A nanobody against regulator of telomere elongation helicase 1: a case study in side-chain replacement

The target is human regulator of telomere elongation helicase 1, shown here as a sequence that may be one domain of the protein.

Target sequence: SMGKQGQHAVSAYLADARRALGSAGCSQLLAALTAYKQDDDLDKVLAVLAALTTAKPEDFPLLHRFSMFVRPHHKQRFSQTCTDLTGRPYPGMEPPG

Starting nanobody sequence: QVQLQESGGGLVQAGGSLRLSCAASGNTSSILLMGWYRQAPGKEREFVAGIFDDLILYADSVKGRFTISRDNAKNTVYLQMNSLKPEDTAVYYCAALVSPNIKKYWGQGTQVTVSS

The predicted pose of the binder on its target:
């Protein structure tokens, strides 16, 4: 379960996503996240996230902060995807040992 | 590997219509999402529309005027652009997002110029 600080982080993320991506973009991102939590399919949510957050660099924080929703077994794949999409190393993931 | 070829750009008067096409070739079974972005002179590239299975995405600025569609047999996506405005003037780029690593592939772009 999520504590009060985790709920605040989620609410802040979604508010920022709505401002940056518009109502339609934010709604589609949320729908993709909901599906991911049910089916564990990272491809669909990554495709939506990549389409909406990587057109311009000012939106890259929305891509990176999405890691709070990514399950542990997908973290490495998420980190690699962020690097490939932005051309920048993702500093929020520890590299493998 | 995926290759993308845009077509359909050109010069059109405000209020007019254009239809862009993007044909994908190569490993097309790996494509998850195809879509359109645009870049106007002096501006950053912006998302326009995308299609992934039955999921269709539009930027707020084009919703109601542009329609994205897909012909799966031809691995081609279309962007029907109606009620065009001078603000729609840009180079339009086709993009494909490919599984499993969500790699993004770009076409070379097609110019759309909307005159007043």
């Amino acid at each position: 379960s999520m504590g009060k600080q985790g709920q605040h982080a989620v609410s802040a993320y979604l508010a920022d996503a709505r401002r940056a991506l518009g109502s339609a973009g934010c709604s589609q991102l949320l729908a993709a996240l909901t599906a991911y939590k049910q089916d564990d399919d990272l491809d669909k949510v990554l495709a939506v996230l990549a389409a909406l957050t990587t057109a311009k660099p000012e939106d890259f924080p929305l891509l990176h902060r999405f890691s709070m929703f990514v399950r542990p077994h997908h973290k490495q794949r998420f980190s690699q995807t962020c690097t490939d999409l932005t051309g920048r190393p993702y500093p929020g993931m520890e590299p493998p040992g | 590997q995926v290759q993308l070829q845009e077509s359909g750009g050109g010069l059109v008067q405000a209020g007019g219509s254009l239809r862009l096409s993007c044909a994908a070739s190569g490993n097309t079974s790996s494509i998850l999402l195809m879509g359109w972005y645009r870049q106007a002179p002096g501006k950053e590239r912006e998302f326009v529309a995308g299609i992934f299975d039955d999921l269709i995405l539009y930027a707020d600025s084009v919703k109601g005027r542009f329609t994205i569609s897909r012909d799966n047999a031809k691995n081609t996506v279309y962007l029907q652009m109606n009620s065009l405005k001078p603000e729609d003037t840009a180079v339009y780029y086709c993009a494909a997002l490919v599984s499993p690593n969500i790699k993004k592939y770009w076409g070379q772009g097609t110019q759309v110029t909307v005159s007043s």

All the structures and effects described below are computed predictions from a structural model; they are plausible, but none has been verified by experiment.

1. The L97R substitution was predicted to reduce affinity for the target, so the starting design remained the parent. Residues are numbered sequentially along each chain shown. L97 lies in the binder's CDR3, where its side chain rested against the target's helical alanines A47, A50 and A51. R97 made only slight contact with the target's L85, and the whole pose shifted. The binder's F52 and L57 picked up V48 and A51, respectively, but L33 lost A51, and Y37 lost both its packing on A51 and its side-chain hydrogen bond to that residue's backbone. A likely reason is that a long, charged side chain suits a patch of small, nonpolar alanines poorly.

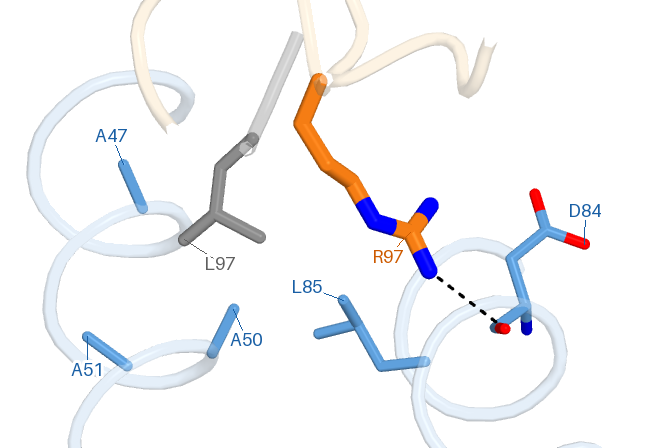
Close-up of L97R, with the old side chain in gray, the new one in orange and target residues A47, A50, A51, D84 and L85 in blue. Dashes in these pictures mark polar contacts in a single prediction; the description keeps to bonds found in a majority of the models.

2. Against the target, K104F was predicted to make for a much worse binder, and the parent was kept. K104, also in CDR3, had formed a hydrogen bond with T54, a target residue in a loop. The model did not settle on a reliable placement for the phenylalanine variant, so its new contacts cannot be read. What is certain is that phenylalanine has no polar group on its side chain with which to replace the lysine's hydrogen bond, and this may account for much of the predicted loss.

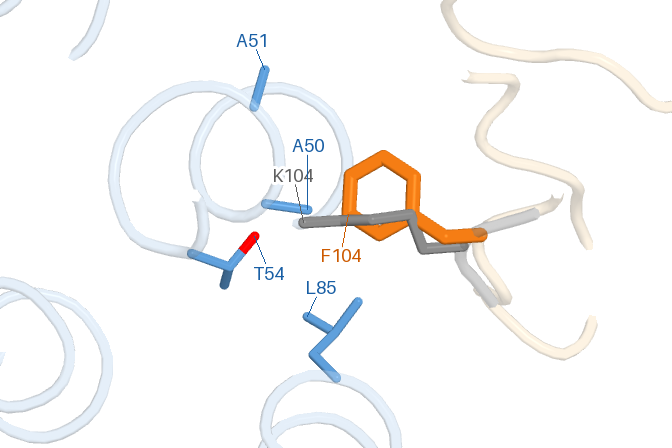
Close-up of K104F with target residues A50, A51, T54 and L85.

3. Scoring of L33Q against the target placed it below the parent in predicted affinity, and the mutation was not carried forward. L33 sits in CDR1, and in the parent it lay against the target's A47 and A51. Glutamine is close to leucine in length but ends in a polar amide. No dependable pose emerged for the variant, so the contacts of Q33 are unknown. The result would fit a cost for placing a polar group against alanines that offer it only nonpolar side chains.

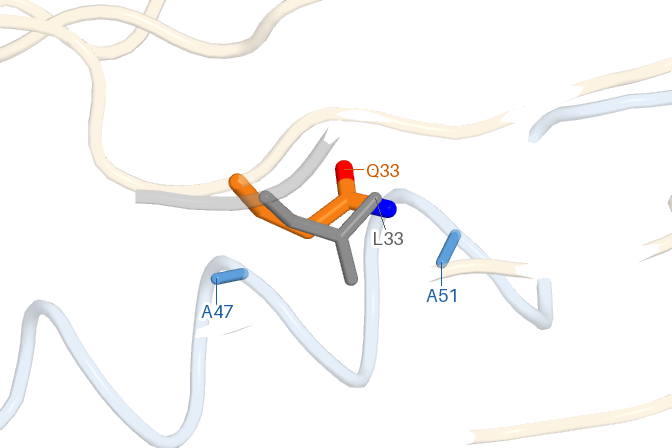
Close-up of L33Q with target residues A47 and A51.

4. The I102Y substitution was predicted to be neutral with respect to affinity for the target, and the parent stayed in place. I102, in CDR3, had packed on the target's L46 and T81. Y102 kept both and reached further, touching A47 and L85 and forming a side-chain hydrogen bond to the backbone of D43. Other binder residues gave ground: L33 and Y37 no longer packed on A51, and L97 no longer packed on A47. The local gains may simply have been offset by these losses.

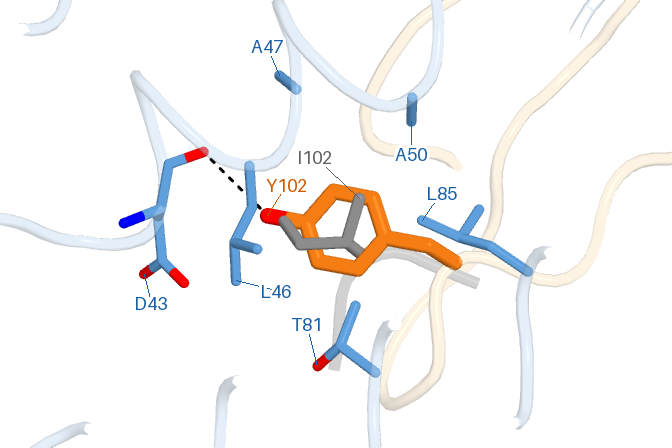
Close-up of I102Y with target residues D43, L46, A47, A50, T81 and L85.

5. Against the target, L57H was predicted to make for a much worse binder, so the parent was unchanged. L57 belongs to CDR2 and had packed on Q28, a helical residue of the target. Histidine brings a polar ring in place of a flexible, nonpolar side chain. The model gave no trustworthy placement for the variant, which leaves the fate of the Q28 contact open. The likeliest inference is that this position tolerates a change of both shape and polarity badly.

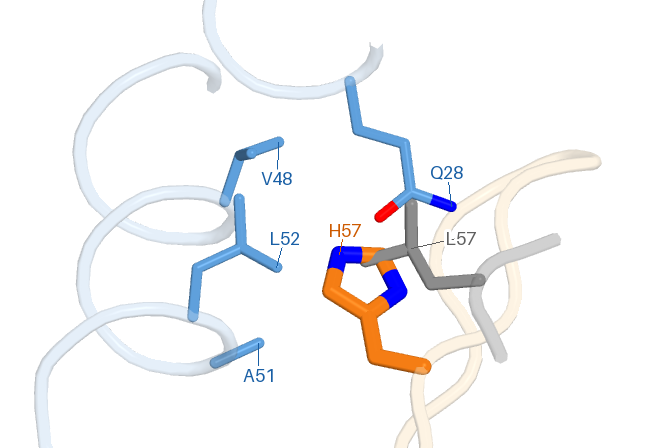
Close-up of L57H with target residues Q28, V48, A51 and L52.

6. Scoring of K104I against the target placed it far below the parent in predicted affinity, and the parent was retained. The mutation returned to the CDR3 lysine that hydrogen-bonds to the target's T54. Isoleucine is nonpolar and, unlike phenylalanine, has no ring, yet it shares the same lack of a hydrogen-bonding side chain. Its pose was again too uncertain to read. The shared result suggests that losing the lysine's polar end matters more than which nonpolar group takes its place.

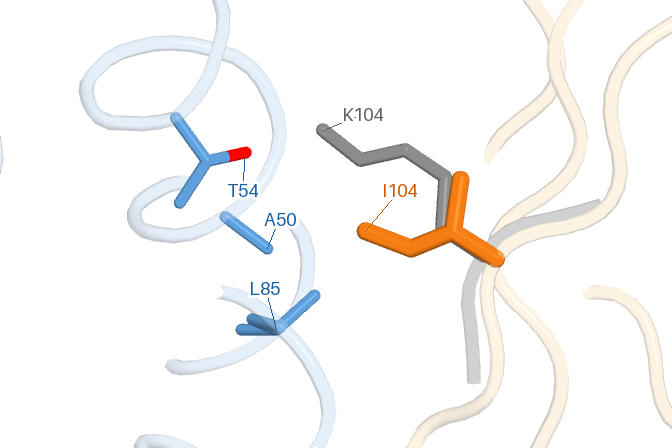
Close-up of K104I, laid onto the earlier design's pose, with target residues A50, T54 and L85.

7. The L32H substitution was predicted to reduce affinity for the target, and the parent was kept. L32 is in CDR1, next to L33, and had packed on the target's D43. H32 still packed on D43, and no other change in contacts stood out. The contacts therefore do not explain the result. Histidine can carry a positive charge, which might have been expected to suit an acidic neighbor, but no salt bridge or hydrogen bond to D43 appeared in the model.

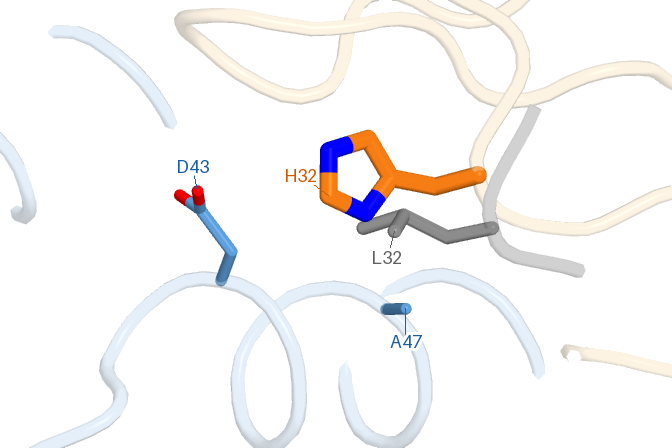
Close-up of L32H with target residues D43 and A47.

8. Against the target, P100E was predicted to make for a worse binder, and the mutation was set aside. P100 is in CDR3, and its contribution had come from its backbone, which hydrogen-bonded to the target's R77. E100 held no lasting contact with the target, although glutamate and arginine carry opposite charges. Elsewhere, the binder's K104 gained a side-chain hydrogen bond to the backbone of A50, while L97 lost A51. The loss of the R77 bond offers a plausible reason, since no salt bridge formed to replace it.

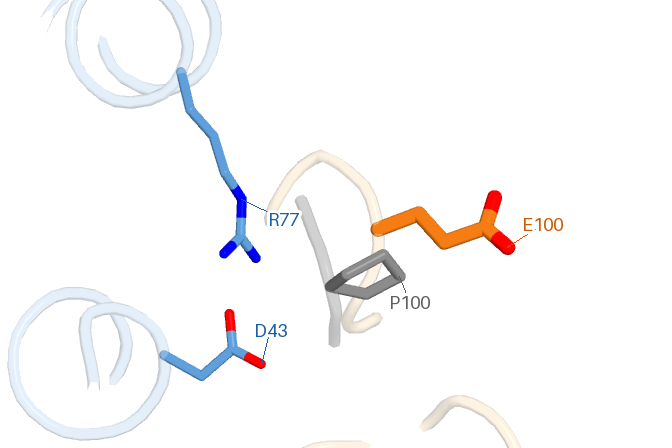
Close-up of P100E with target residues D43 and R77.

9. Scoring of L33V against the target placed it far below the parent in predicted affinity, so the parent stood. This was a gentler change on paper than L33Q: valine keeps the nonpolar character of the CDR1 leucine and is only a little shorter. No firm pose was obtained, so it is not known whether V33 still met the target's A47 and A51. Since the nonpolar variant fared worse than the polar one, polarity cannot be the whole story here, and the length of leucine probably matters too.

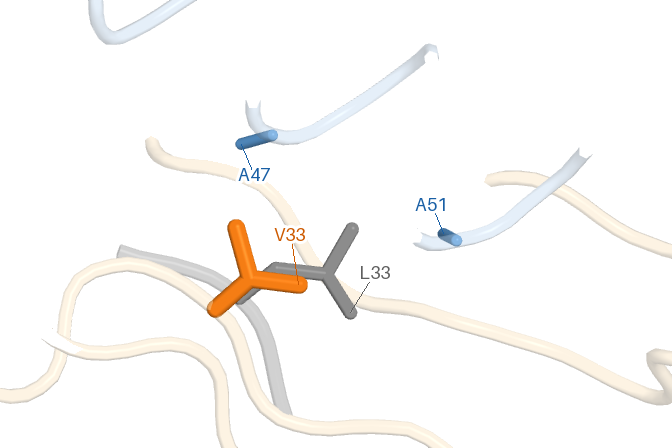
Close-up of L33V with target residues A47 and A51.

10. The L57F substitution was predicted to reduce affinity for the target, and the parent was retained. The mutation put an aromatic ring at the CDR2 position that had packed on the target's Q28. Phenylalanine stays nonpolar, so the change was mainly one of size and shape. The model could not place the variant with confidence, and the new contacts are unknown. One reading is that the bulkier, flat ring did not fit the space occupied by leucine.

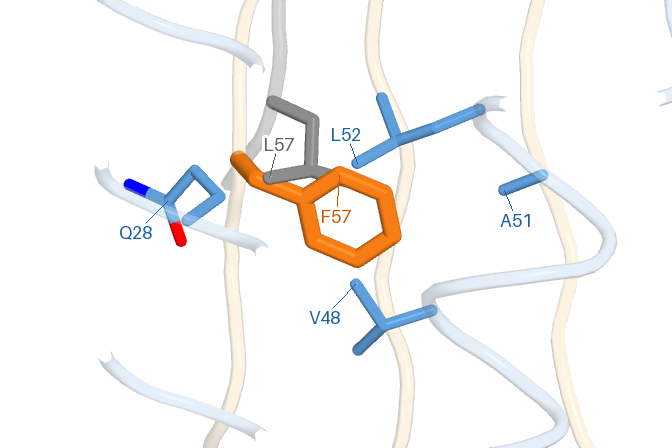
Close-up of L57F with target residues Q28, V48, A51 and L52.

11. Against the target, L57I was predicted to make for a worse binder, and the parent carried on. This was the mildest change yet at the CDR2 position, since isoleucine has the same atoms as leucine, branched at a different point. I57 kept its packing on the target's Q28 and added V48, but the binder's L97 lost its contact with A51. The local contacts alone would not have suggested a loss. The result hints that the shape of leucine, and not only its nonpolar character, suits this site.

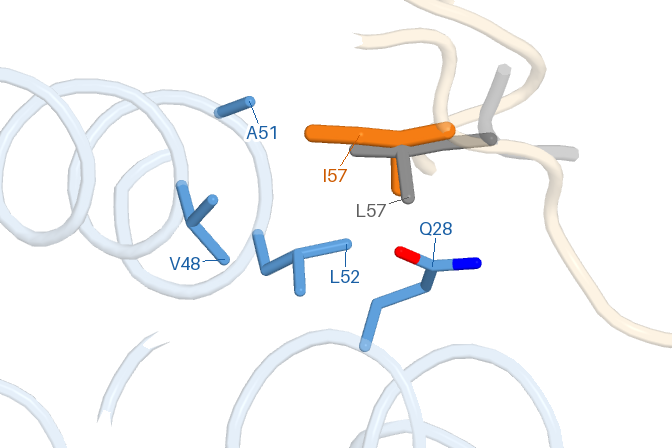
Close-up of L57I with target residues Q28, V48, A51 and L52.

12. Scoring of K104P against the target placed it far below the parent in predicted affinity, and the parent was kept. Proline at this CDR3 position removes the side chain that had hydrogen-bonded to the target's T54, and it also stiffens the backbone. The model gave no reliable pose for it. As with phenylalanine and isoleucine at the same position, the lost polar group is the simplest explanation that fits, though an altered loop cannot be excluded.

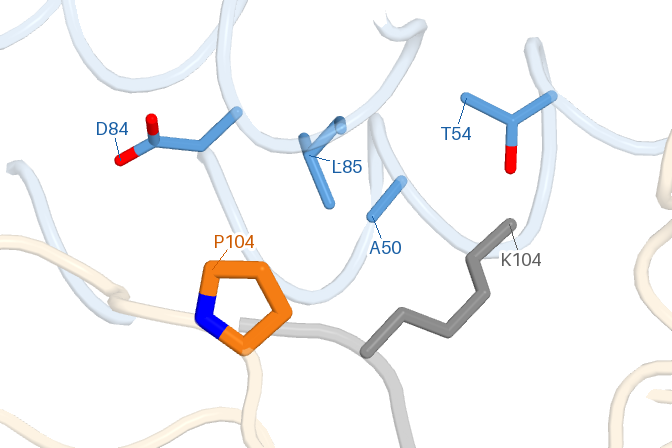
Close-up of K104P with target residues A50, T54, D84 and L85.

13. The L57K substitution was predicted to reduce affinity for the target, so the parent was unchanged. Here the CDR2 leucine gave way to a longer, positively charged side chain. Lysine could in principle hydrogen-bond to the target's Q28, but the variant's placement was too uncertain to show whether it did. The likely cost is the loss of leucine's compact, nonpolar surface, which would also fit the results for histidine, phenylalanine and isoleucine at this position.

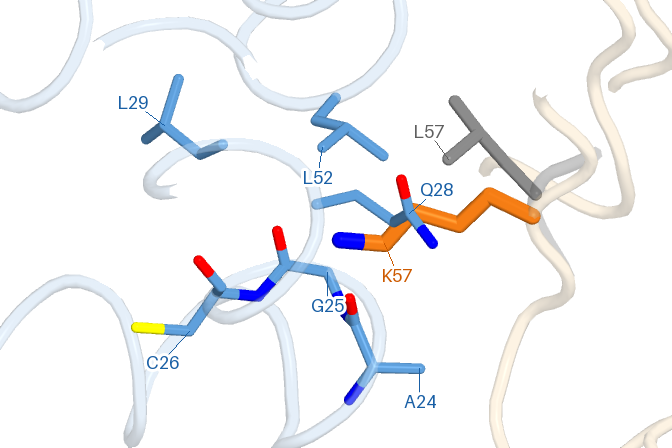
Close-up of L57K, laid onto the earlier design's pose, with target residues A24, G25, C26, Q28, L29 and L52.

14. Against the target, L55S was predicted to make for a much better binder, and it became the new parent. L55 lies in CDR2 and had made only glancing contact with the target's V48. S55 had no lasting contact at all. The gains came from neighboring binder residues: F52 now packed on V48, and D53 formed a salt bridge with K44. A small side chain may have let this loop sit better, with the pairing of opposite charges contributing, but the model does not separate these effects.

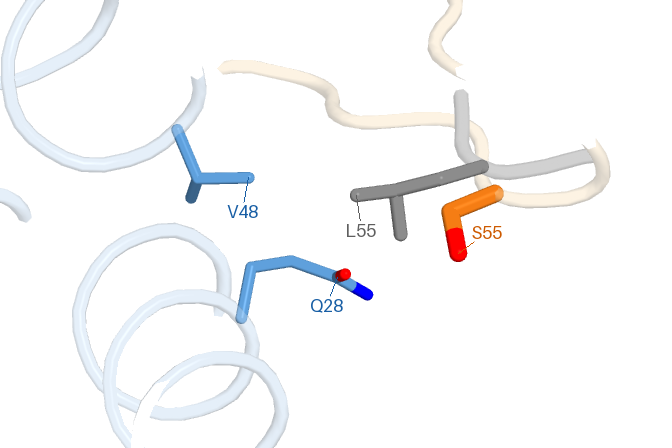
Close-up of L55S with target residues Q28 and V48.

15. Scoring of L97F against the target placed it above the parent in predicted affinity, and it was carried forward alongside S55. The mutation revisited the CDR3 position that had met the target's A47, A50 and A51. F97 kept A50 and A51 but gave up A47, while the binder's L33 gained V48. Phenylalanine is larger than leucine and still nonpolar, so its ring may cover the alanine surface well, in contrast to the charged arginine tried earlier.

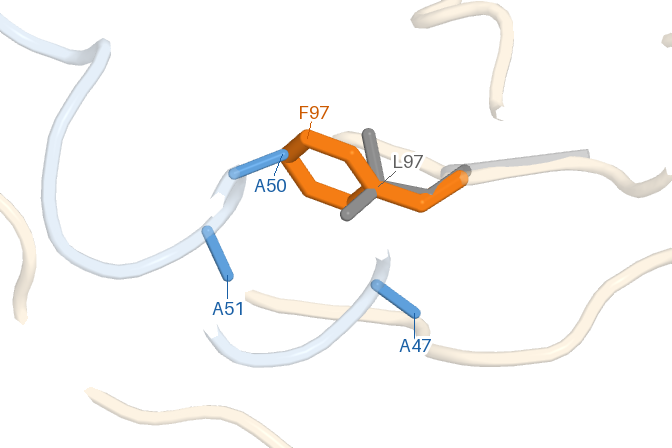
Close-up of L97F with target residues A47, A50 and A51.

16. The I102V substitution was predicted to be neutral with respect to affinity for the target, and the parent, now bearing S55 and F97, was kept. In this parent, I102 of CDR3 packed on the target's D43, L46 and A47. V102 held all of these and added T81, while the binder's K104 came to rest against L85. Valine is slightly smaller than isoleucine but just as nonpolar, which probably explains why so little changed.

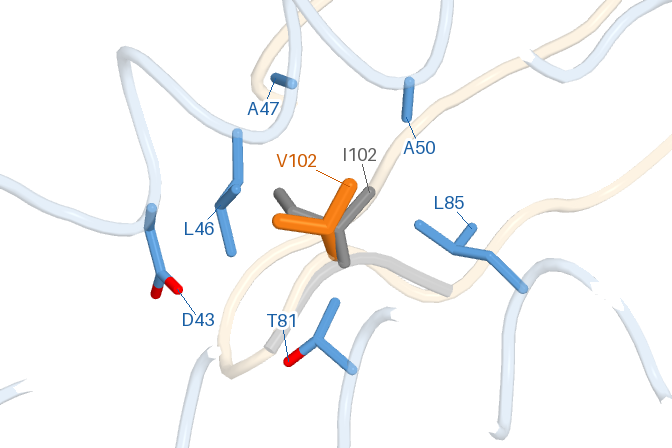
Close-up of I102V with target residues D43, L46, A47, A50, T81 and L85.

17. Against the target, I102S was predicted to make for a much worse binder, and the parent remained in place. S102 gave up D43, L46 and A47, and instead packed on and hydrogen-bonded to the target's T81. The pose moved as well. The binder's F97 exchanged A51 for L85, L33 lost V48, and the backbone of N101 lost its hydrogen bond to D43. Serine is small and polar, so it probably could not fill the nonpolar role shared by isoleucine, valine and tyrosine.

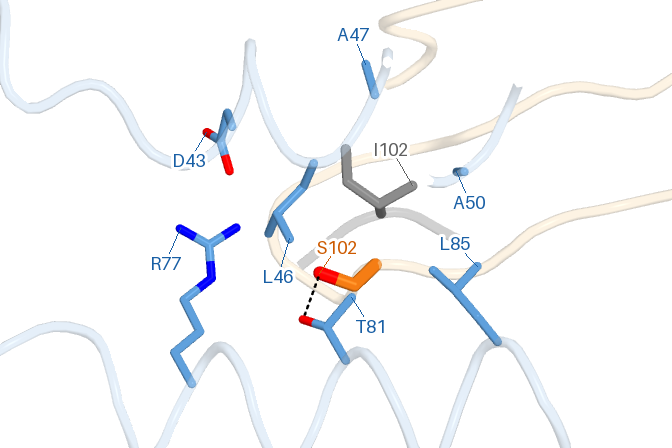
Close-up of I102S with target residues D43, L46, A47, A50, R77, T81 and L85.

18. Scoring of F52L against the target placed it above the parent in predicted affinity, and the mutation was carried forward with S55 and F97. F52, in CDR2, had packed on the target's K44 and V48. L52 kept K44 but lost V48, so the contacts do not explain the improvement. Leucine is smaller and more flexible than phenylalanine and may simply sit more comfortably beside the lysine, but that remains a guess.

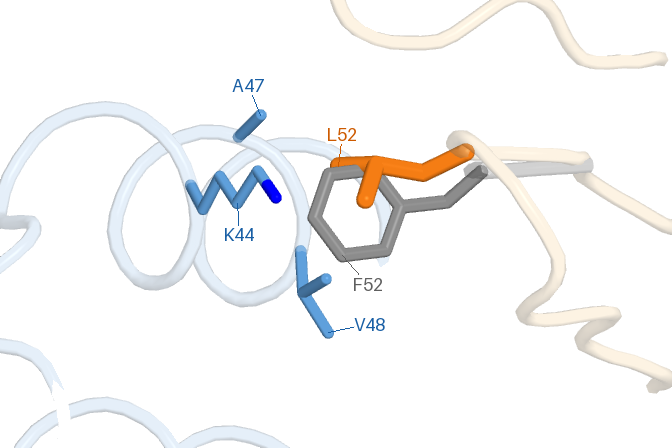
Close-up of F52L with target residues K44, A47 and V48.

19. The L32Y substitution was predicted to reduce affinity for the target, so the parent was not replaced. In this parent, the CDR1 leucine packed on the target's D43 and A47. Y32 stayed on D43 but exchanged A47 for K44. Tyrosine is larger and carries a polar hydroxyl, and losing leucine's nonpolar contact with the alanine may have cost more than the new contact with lysine returned.

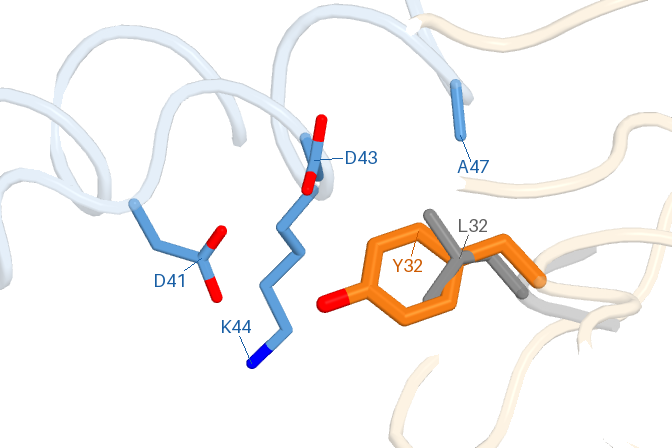
Close-up of L32Y with target residues D41, D43, K44 and A47.

The best design overall was the starting nanobody carrying L55S/L97F/F52L, which was predicted to bind far better than the start.

Final nanobody sequence: QVQLQESGGGLVQAGGSLRLSCAASGNTSSILLMGWYRQAPGKEREFVAGILDDSILYADSVKGRFTISRDNAKNTVYLQMNSLKPEDTAVYYCAAFVSPNIKKYWGQGTQVTVSS

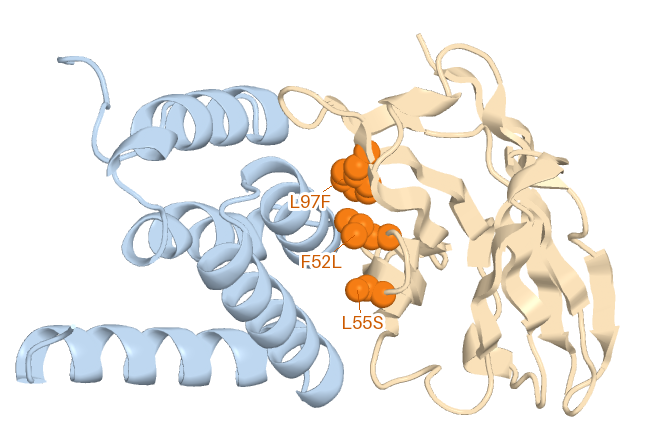
The whole final complex, with the target in pale blue, the binder in pale orange and the side chains that differ from the start as orange spheres.

What this target wants from a binder, as far as the predictions go, is a nonpolar surface laid over its helical alanines, with a few polar contacts around it. At position 97 they favor phenylalanine over leucine, and leucine over arginine, so a charge there is best avoided. Position 33 favors leucine: both the polar glutamine and the shorter valine were disfavored. Position 102 accepts isoleucine, valine or tyrosine about equally against the region around L46, but not the small, polar serine.

Position 57, beside the target's Q28, favors leucine itself, since none of the charged, polar, aromatic or differently branched replacements matched it. Position 32 also favors leucine over histidine or tyrosine, though the reason is less clear. Position 104 favors lysine, which hydrogen-bonds to T54 in the final model; nonpolar replacements and proline were strongly disfavored.

In CDR2, the predictions favor serine over leucine at position 55 and leucine over phenylalanine at position 52. The salt bridge between the binder's D53 and the target's K44 appeared with L55S and persists in the final model, so an acid at position 53 looks worth keeping, although it was never tested by mutation. At position 100, proline was favored over glutamate, but its bond to R77 is not a feature of the final interface. The framework residues Y37, F47 and D60 also touch the target in that model, and they too remain untested.